# Mutating a minibinder against a phage tail protein

Target, a phage tail protein: MKAKVRSILQTHLSKLGEFNTAWEGIKNPFTLPYQTVWLTVSTTKTGAISSKPHAEESGFMQVTLYYPAGNGTQEIEERASQLQKHFYGQSFIKENVQVVIHSPPVIGGIFLNDDKLALPITINYSAYEL

Starting binder: SPLSPYQLQSYFLVMMYSQIERFMKLAEENGVEVSEDQLDEFKNILLKAYKEGAASANTPEEQQELLDELKKIAQEYMDKVINQ

In silico complex, binder last:
Amino acid sequence: MKAKVRSILQTHLSKLGEFNTAWEGIKNPFTLPYQTVWLTVSTTKTGAISSKPHAEESGFMQVTLYYPAGNGTQEIEERASQLQKHFYGQSFIKENVQVVIHSPPVIGGIFLNDDKLALPITINYSAYEL
Amino acid sequence: SPLSPYQLQSYFLVMMYSQIERFMKLAEENGVEVSEDQLDEFKNILLKAYKEGAASANTPEEQQELLDELKKIAQEYMDKVINQ
């Protein structure tokens, strides 16, 4: 299930347009701005009441934005808002898997990390094997 | 001064991914392969510990104690995986 969830969510992220991305386990060039992307499975369940087992999974995709320090916060905040709007309320069905974004992506606090502004966005999901 | 809840969470998230990078490097140096399930377990253990401690970490000292405890938990998990 995780591989299908990864494919669904990463494909949807890419539909926002080209943006420098360090995918999980891979470092991208150090050219700002860029984003890092990680997928984490938090829980997995089999339906307890169903006569037919259905895999359930919940977790999150963590997107952390990195922008140049010293140019203000407008650009990083605008991209964070775009990410939030892009994922909130979405439901995807692909190859017997449904992925649902029930709650707004959580936008963290900006902080200075070395010479970069850092802003993590947490995109919580639920996934169901149909 | 103490970090706001949003700043503390942001620090935690960046620290957690830094600990993942450290874990992967340490595992490679010891010839140990880390599975995706082990990485997910590692992240979730740290996230759970953060959630349990964050609400009561209101002073800079309490926030630093939380972050130090999370690094300790991270190291204990790394040691478990590497020494098996």

All structures and binding outcomes here are computed predictions, and none is an experimental measurement.

## Mutant 1: D40L

D40, on the binder's second helix, forms a salt bridge with target K2 and rests against target V41. Should D40L be considered a downgrade from the starting design?

Prediction: Yes, a downgrade. The mutant cannot be placed on the target with confidence, so its contacts are unknown. Leucine offers neither charge nor hydrogen bonding through its side chain, and it is probably too hydrophobic for this partly polar site. The starting design remains the running best.

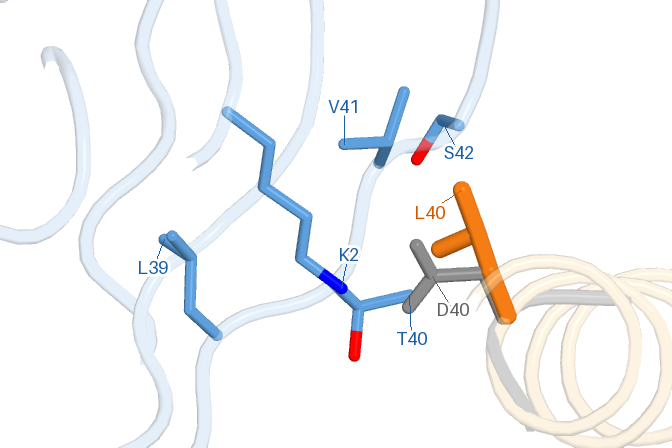
D40L laid onto the earlier design's pose, with the old side chain in gray, the new one in orange, and target K2, T40 and V41 in blue. The close-ups each come from a single predicted structure, whose polar contacts are dashed; the text counts only contacts that most of the models share.

## Mutant 2: S10L

S10, on the binder's first helix, hydrogen-bonds to the backbone of target G109 and sits against target F111 and P120. Is S10L expected to bind more tightly or more loosely than the running best?

Prediction: More loosely, and no reliable bound structure emerges. Leucine removes the hydroxyl and adds bulk where the helix comes close to the target. Either change could explain the loss, and S10 stays.

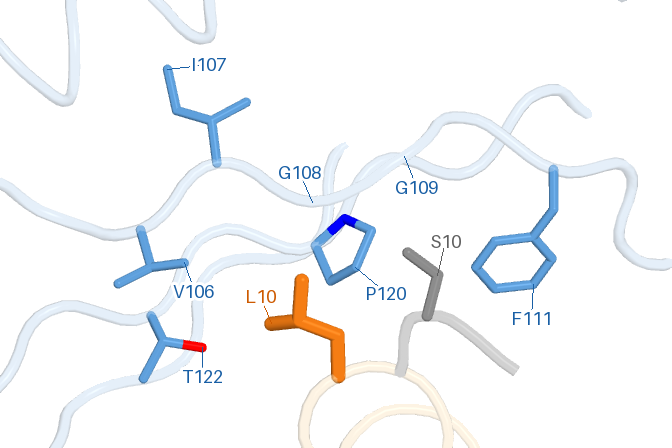
S10L beside target G108, G109, F111 and P120.

## Mutant 3: S10T

Threonine retains a hydroxyl like the one binder S10 offers to target G109, and adds a methyl group. Does S10T raise predicted binding?

Prediction: It doesn't; it lowers it. The binder's placement is again uncertain. A hydroxyl alone is apparently not enough: the space beside target F111 and P120 may be too tight for either threonine or leucine. Serine is kept.

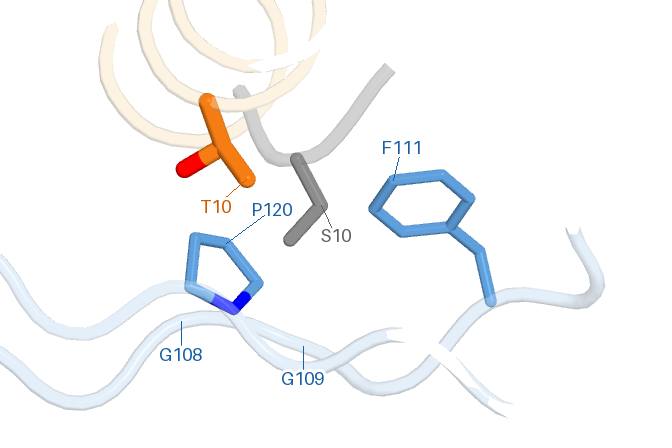
S10T with target G108, G109, F111 and P120.

## Mutant 4: E36S

E36, on the binder's second helix, lies against target K2 and forms salt bridges with both K2 and R6. Is it true or false that E36S and the running best are expected to bind about equally?

Prediction: False; the mutant binds worse in the model, with no dependable pose. Serine is short and neutral, so it probably cannot replace a carboxylate that reaches two positive side chains. E36 stays.

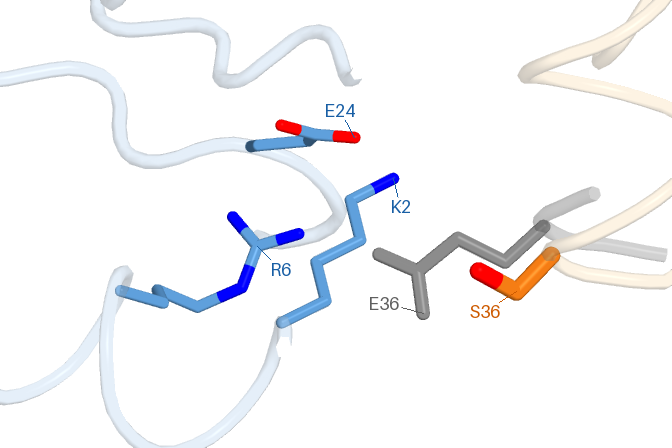
E36S near target K2, R6 and E24.

## Mutant 5: S18E

S18, on the binder's first helix, has no consistent contact with the target. What does S18E do to predicted binding?

Prediction: It enhances binding greatly. The longer E18 reaches target N113 and makes a hydrogen bond. Further along the helix, binder Y6 gains hydrogen bonds to the backbone of target I107 and G108 and settles against G109. Some contacts go, including binder Y17 against target Q62 and the hydrogen bond from binder K43 to the side chain of target T40.

The gain may reflect better seating of the whole helix more than the N113 bond itself. S18E becomes the running best.

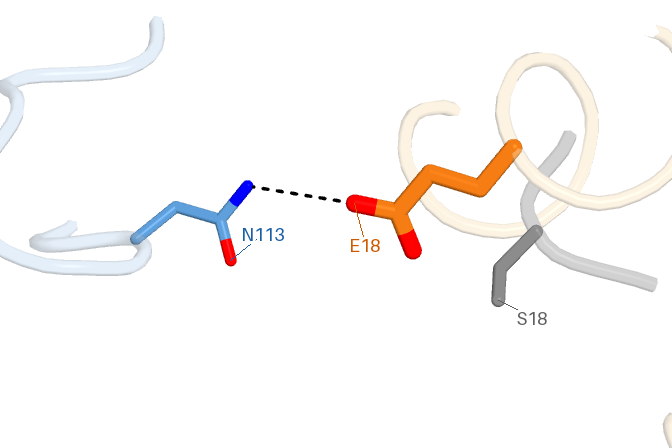
S18E and target N113.

## Mutant 6: M16Q

In the running best, M16 on the binder's first helix leans on target W38. Should M16Q count as a downgrade?

Prediction: Yes, a large one. Q16 only grazes W38. Binder Y17 gains a hydrogen bond to target N28, but binder M24 and L39 lose their contacts with target G25 and E24, respectively. Glutamine is close to methionine in length, which suggests that its polar amide is a poorer partner for the tryptophan ring. M16 is retained.

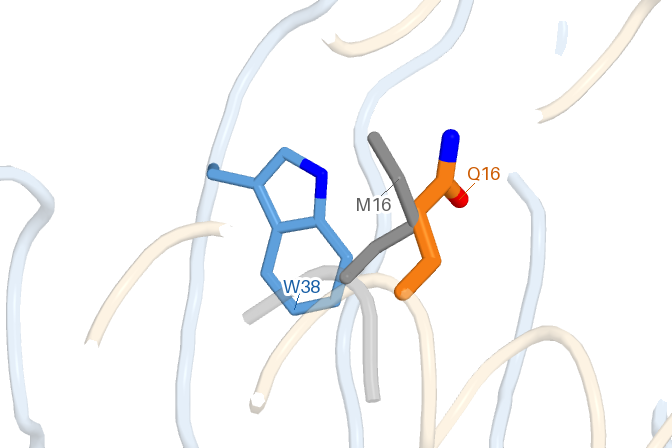
M16Q and target W38.

## Mutant 7: V14L

V14, on the binder's first helix, makes a hydrophobic contact with target F111. Would V14L be expected to bind more tightly or more loosely than the running best?

Prediction: Much more loosely. L14 touches more of the target, reaching T64, A118 and P120 as well as F111, but binder E18 loses its bond to target N113 and binder M24 leaves target G25. The larger side chain may wedge the helix out of position, so extra local contacts need not mean a better fit. V14 stays.

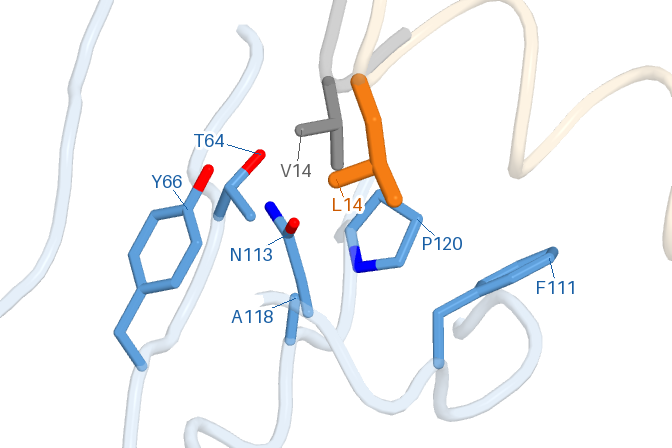
V14L among target T64, F111, N113, A118 and P120.

## Mutant 8: L39Q

L39, on the binder's second helix, rests against target E24. Does L39Q raise computed binding?

Prediction: It doesn't; it lowers it sharply. Q39 hardly reaches E24, and contacts on the first helix rearrange: binder M16 comes off target W38, while binder Y17 trades target T36 for a hydrogen bond to T40. Leucine may help hold the two helices in a suitable arrangement, and it is kept.

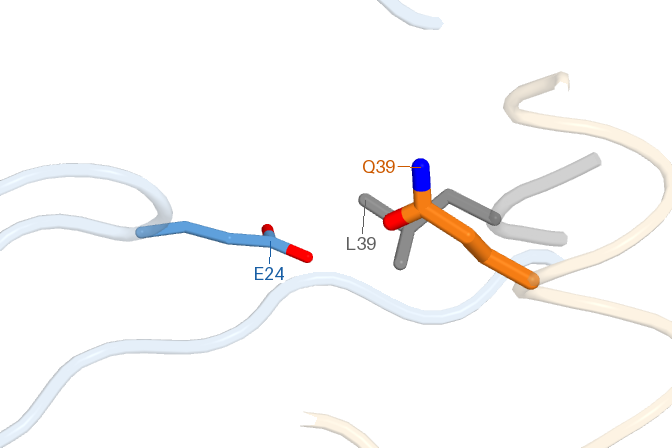
L39Q and target E24.

## Mutant 9: Y17L

Y17, on the binder's first helix, lies across target T36 and W38. True or false: are Y17L and the running best predicted to bind about equally?

Prediction: False; the mutant is expected to bind worse. L17 keeps the contact with target W38 and exchanges T36 for Q62. Leucine's branched shape may fit awkwardly here, although the contacts do not clearly explain the loss. The mutation is dropped.

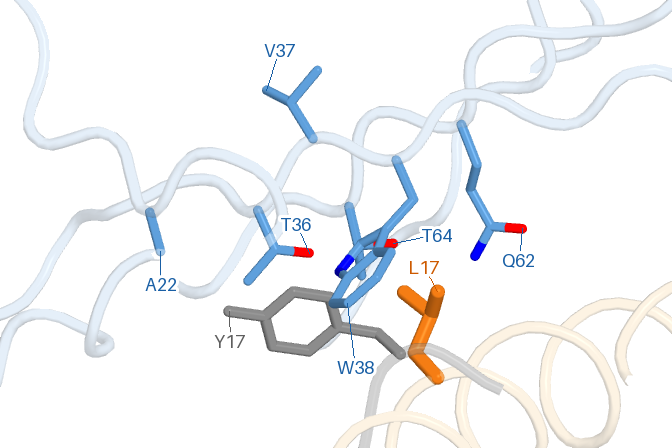
Y17L near target T36, W38 and Q62.

## Mutant 10: L13Y

L13, on the binder's first helix, fits against target Q62 and P120. What does L13Y do to modelled binding?

Prediction: It impairs binding severely, leaving no trustworthy structure of the complex. Position 13 lies amid the helix's contact surface, where a large, rigid ring probably lacks room. L13 stays.

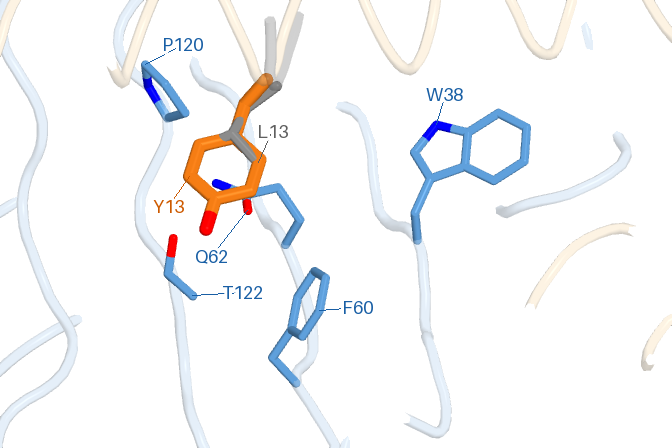
L13Y among target W38, F60, Q62 and P120.

## Mutant 11: K43R

K43, on the binder's second helix, forms a salt bridge with target E24, hydrogen-bonds to the backbone of target L39 and lies against target W38 and T40. It is also near the positive target residues K2 and R6. Is K43R a downgrade from the running best?

Prediction: Yes, a major downgrade. R43 keeps the salt bridge and backbone bond and adds a hydrogen bond to T40, but it no longer touches W38. Binder M16 also loses W38, and binder Y17 loses target T36. Fitting the broader guanidinium group may disturb the surrounding packing even though the charge is unchanged. Lysine is kept.

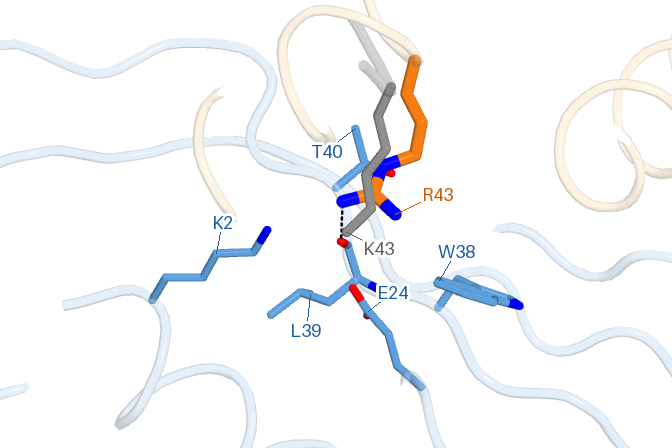
K43R with target K2, E24, W38, L39 and T40.

## Mutant 12: V14S

This mutation puts a small polar residue where binder V14 meets target F111. Is V14S predicted to bind more tightly or more loosely than the running best?

Prediction: Far more loosely, with no well-defined placement on the target. Serine probably gives up the hydrophobic contact with F111. Together with V14L, this suggests a site that needs a side chain both nonpolar and compact. Valine remains.

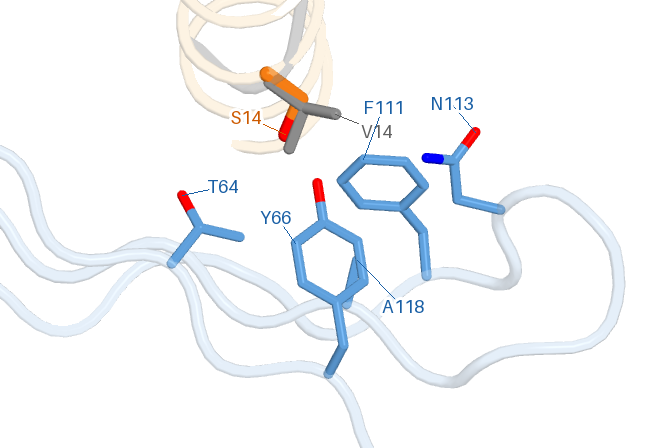
V14S laid onto the earlier design's pose, near target T64, Y66, F111 and A118.

## Mutant 13: E36Y

In the running best, binder E36 still pairs with the positive charges of target K2 and R6. Does E36Y raise predicted binding?

Prediction: It doesn't; it lowers it greatly, and the bound arrangement is too uncertain to interpret. Small serine and large tyrosine both fare worse here, which points to the missing negative charge as the likely cause. E36 is retained.

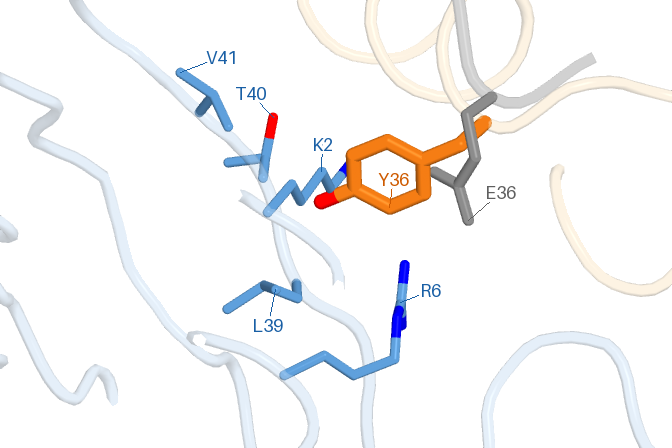
E36Y laid onto the earlier design's pose, beside target K2, R6 and L39.

## Mutant 14: Y6F

Y6, early in the binder's first helix, hydrogen-bonds to the backbone of target I107, G108 and G109 and lies over the two glycines. Is it true or false that Y6F and the running best are expected to bind about equally?

Prediction: True, about equally. F6 loses the hydrogen bonds but still covers G108 and G109. Glycines leave the backbone accessible to a flat ring, and that packing seems to matter more than the hydroxyl. The running best keeps Y6.

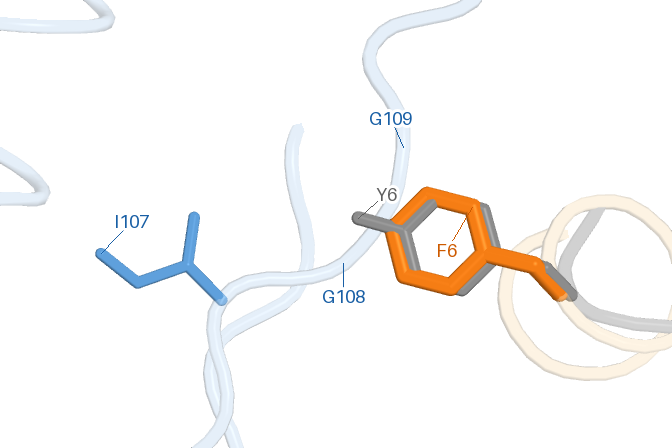
Y6F beside target I107, G108 and G109.

## Mutant 15: D40E

In the running best, binder D40 touches target K2 and forms a salt bridge with it. What does D40E do to computed binding?

Prediction: It enhances binding. E40 keeps the salt bridge, lies against target T40 and V41, and hydrogen-bonds to T40 and the backbone of V41. Binder N44 loses its own bond to that backbone. The extra methylene probably lets the polar end reach the target strand more comfortably. S18E+D40E becomes the running best.

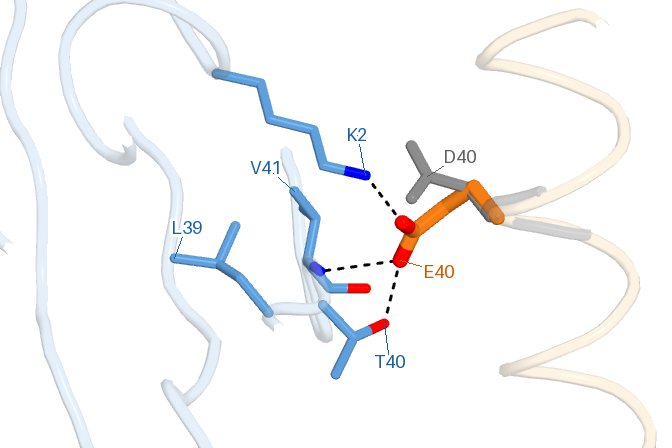
D40E with target K2, L39, T40 and V41.

## Mutant 16: E18D

Binder E18 hydrogen-bonds to target N113 and sits near the negative charge of target D114. Should the shorter E18D be considered a downgrade?

Prediction: No, essentially a lateral move. D18 makes no lasting contact with the target, so the N113 bond appears dispensable. An acidic residue here may help in some less direct way, but the contacts leave the size of the S18E gain unexplained. E18 stays.

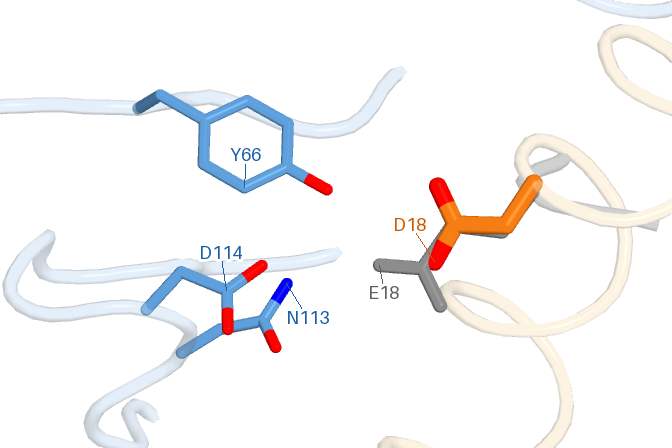
E18D near target Y66, N113 and D114.

## Mutant 17: E28D

E28, near the end of the binder's first helix, only brushes target K27. Is E28D expected to bind more tightly or more loosely than the running best?

Prediction: Neither; it binds about as well in the model. D28 has no persistent target contact, and losing such a marginal one presumably costs little. The mutation is not carried forward.

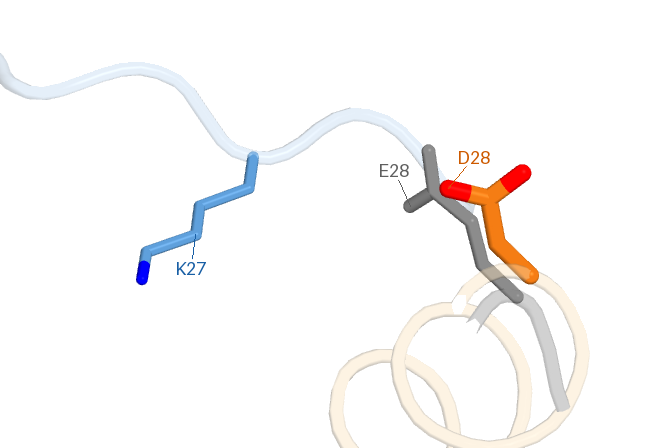
E28D and target K27.

## Mutant 18: Y17G

Binder Y17 still rests on target T36 and W38, and glycine removes its side chain entirely. Does Y17G raise predicted binding?

Prediction: It does. G17 makes only glancing contact with W38, and the one change elsewhere brings binder E36 near the like charge of target E24. These contacts do not explain the gain. Possibly tyrosine and leucine both fit imperfectly beside W38, leucine more so, and glycine relieves the strain. S18E+D40E+Y17G becomes the running best.

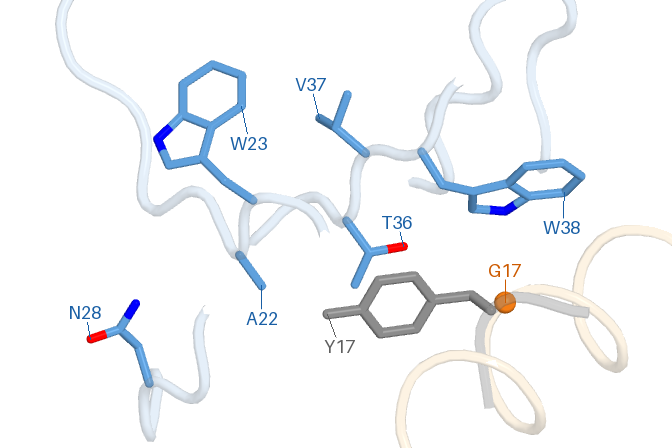
Y17G near target N28, T36 and W38.

## Mutant 19: E40H

Binder E40 forms a salt bridge with target K2, touches target T40, and hydrogen-bonds to T40 and the backbone of target V41. True or false: are E40H and the running best predicted to bind about equally?

Prediction: True, about equally. H40 rests against V41 without the salt bridge or hydrogen bonds, so negative charge does not seem essential here. Considering aspartate and leucine as well, the site may prefer a polar side chain with enough reach. E40 is kept.

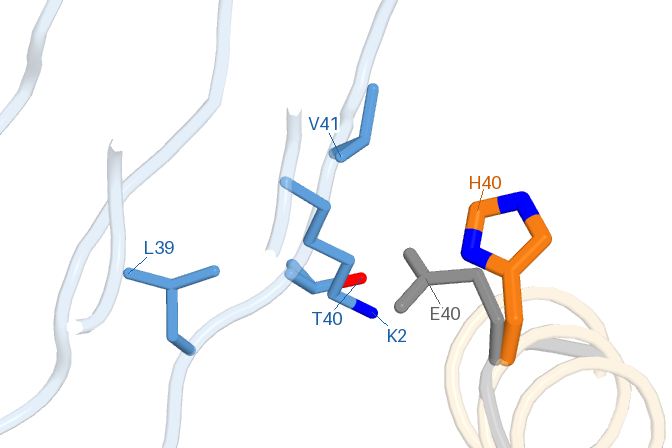
E40H with target K2, L39, T40 and V41.

## Y17G+S18E+D40E

The best design overall carries Y17G+S18E+D40E. It is predicted to bind far better than the start, and its interface is modelled with confidence.

Final binder: SPLSPYQLQSYFLVMMGEQIERFMKLAEENGVEVSEDQLEEFKNILLKAYKEGAASANTPEEQQELLDELKKIAQEYMDKVINQ

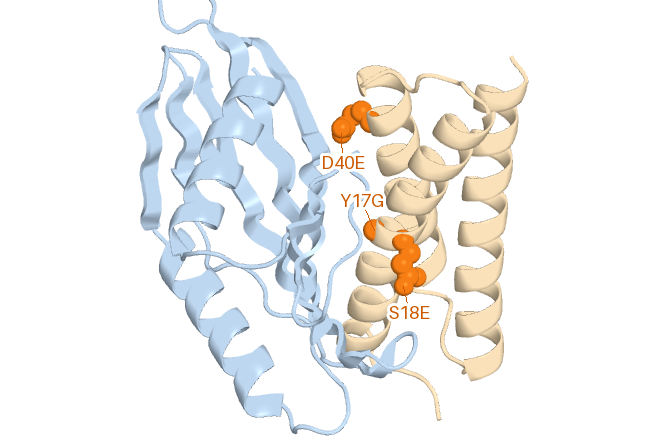
The whole final complex, with the target in pale blue, the binder in pale orange and the changes Y17G+S18E+D40E as orange spheres.

## What this target wants from a binder

On the binder's first helix, the predictions favor a close fit of modestly sized side chains: serine at 10 against target G109, F111 and P120, leucine at 13 against target Q62, and valine at 14 against target F111. Added bulk is disfavored at all three, as is serine at 14. An aromatic ring at binder position 6, tyrosine or phenylalanine, covers target G108 and G109. Beside target W38, the predictions prefer nonpolar methionine to glutamine at 16, and glycine to tyrosine or leucine at 17. Either acidic residue serves at 18, while position 28 tolerates shortening.

On the second helix, they favor a negative charge at 36 facing target K2 and R6, leucine at 39 against target E24, and lysine at 43 to pair with E24 while lying against target W38. Avoid neutral replacements at 36, glutamine at 39 and even the seemingly conservative arginine at 43. At binder position 40, the predictions disfavor leucine and favor a polar residue, glutamate or histidine, that reaches the target strand at T40 and V41.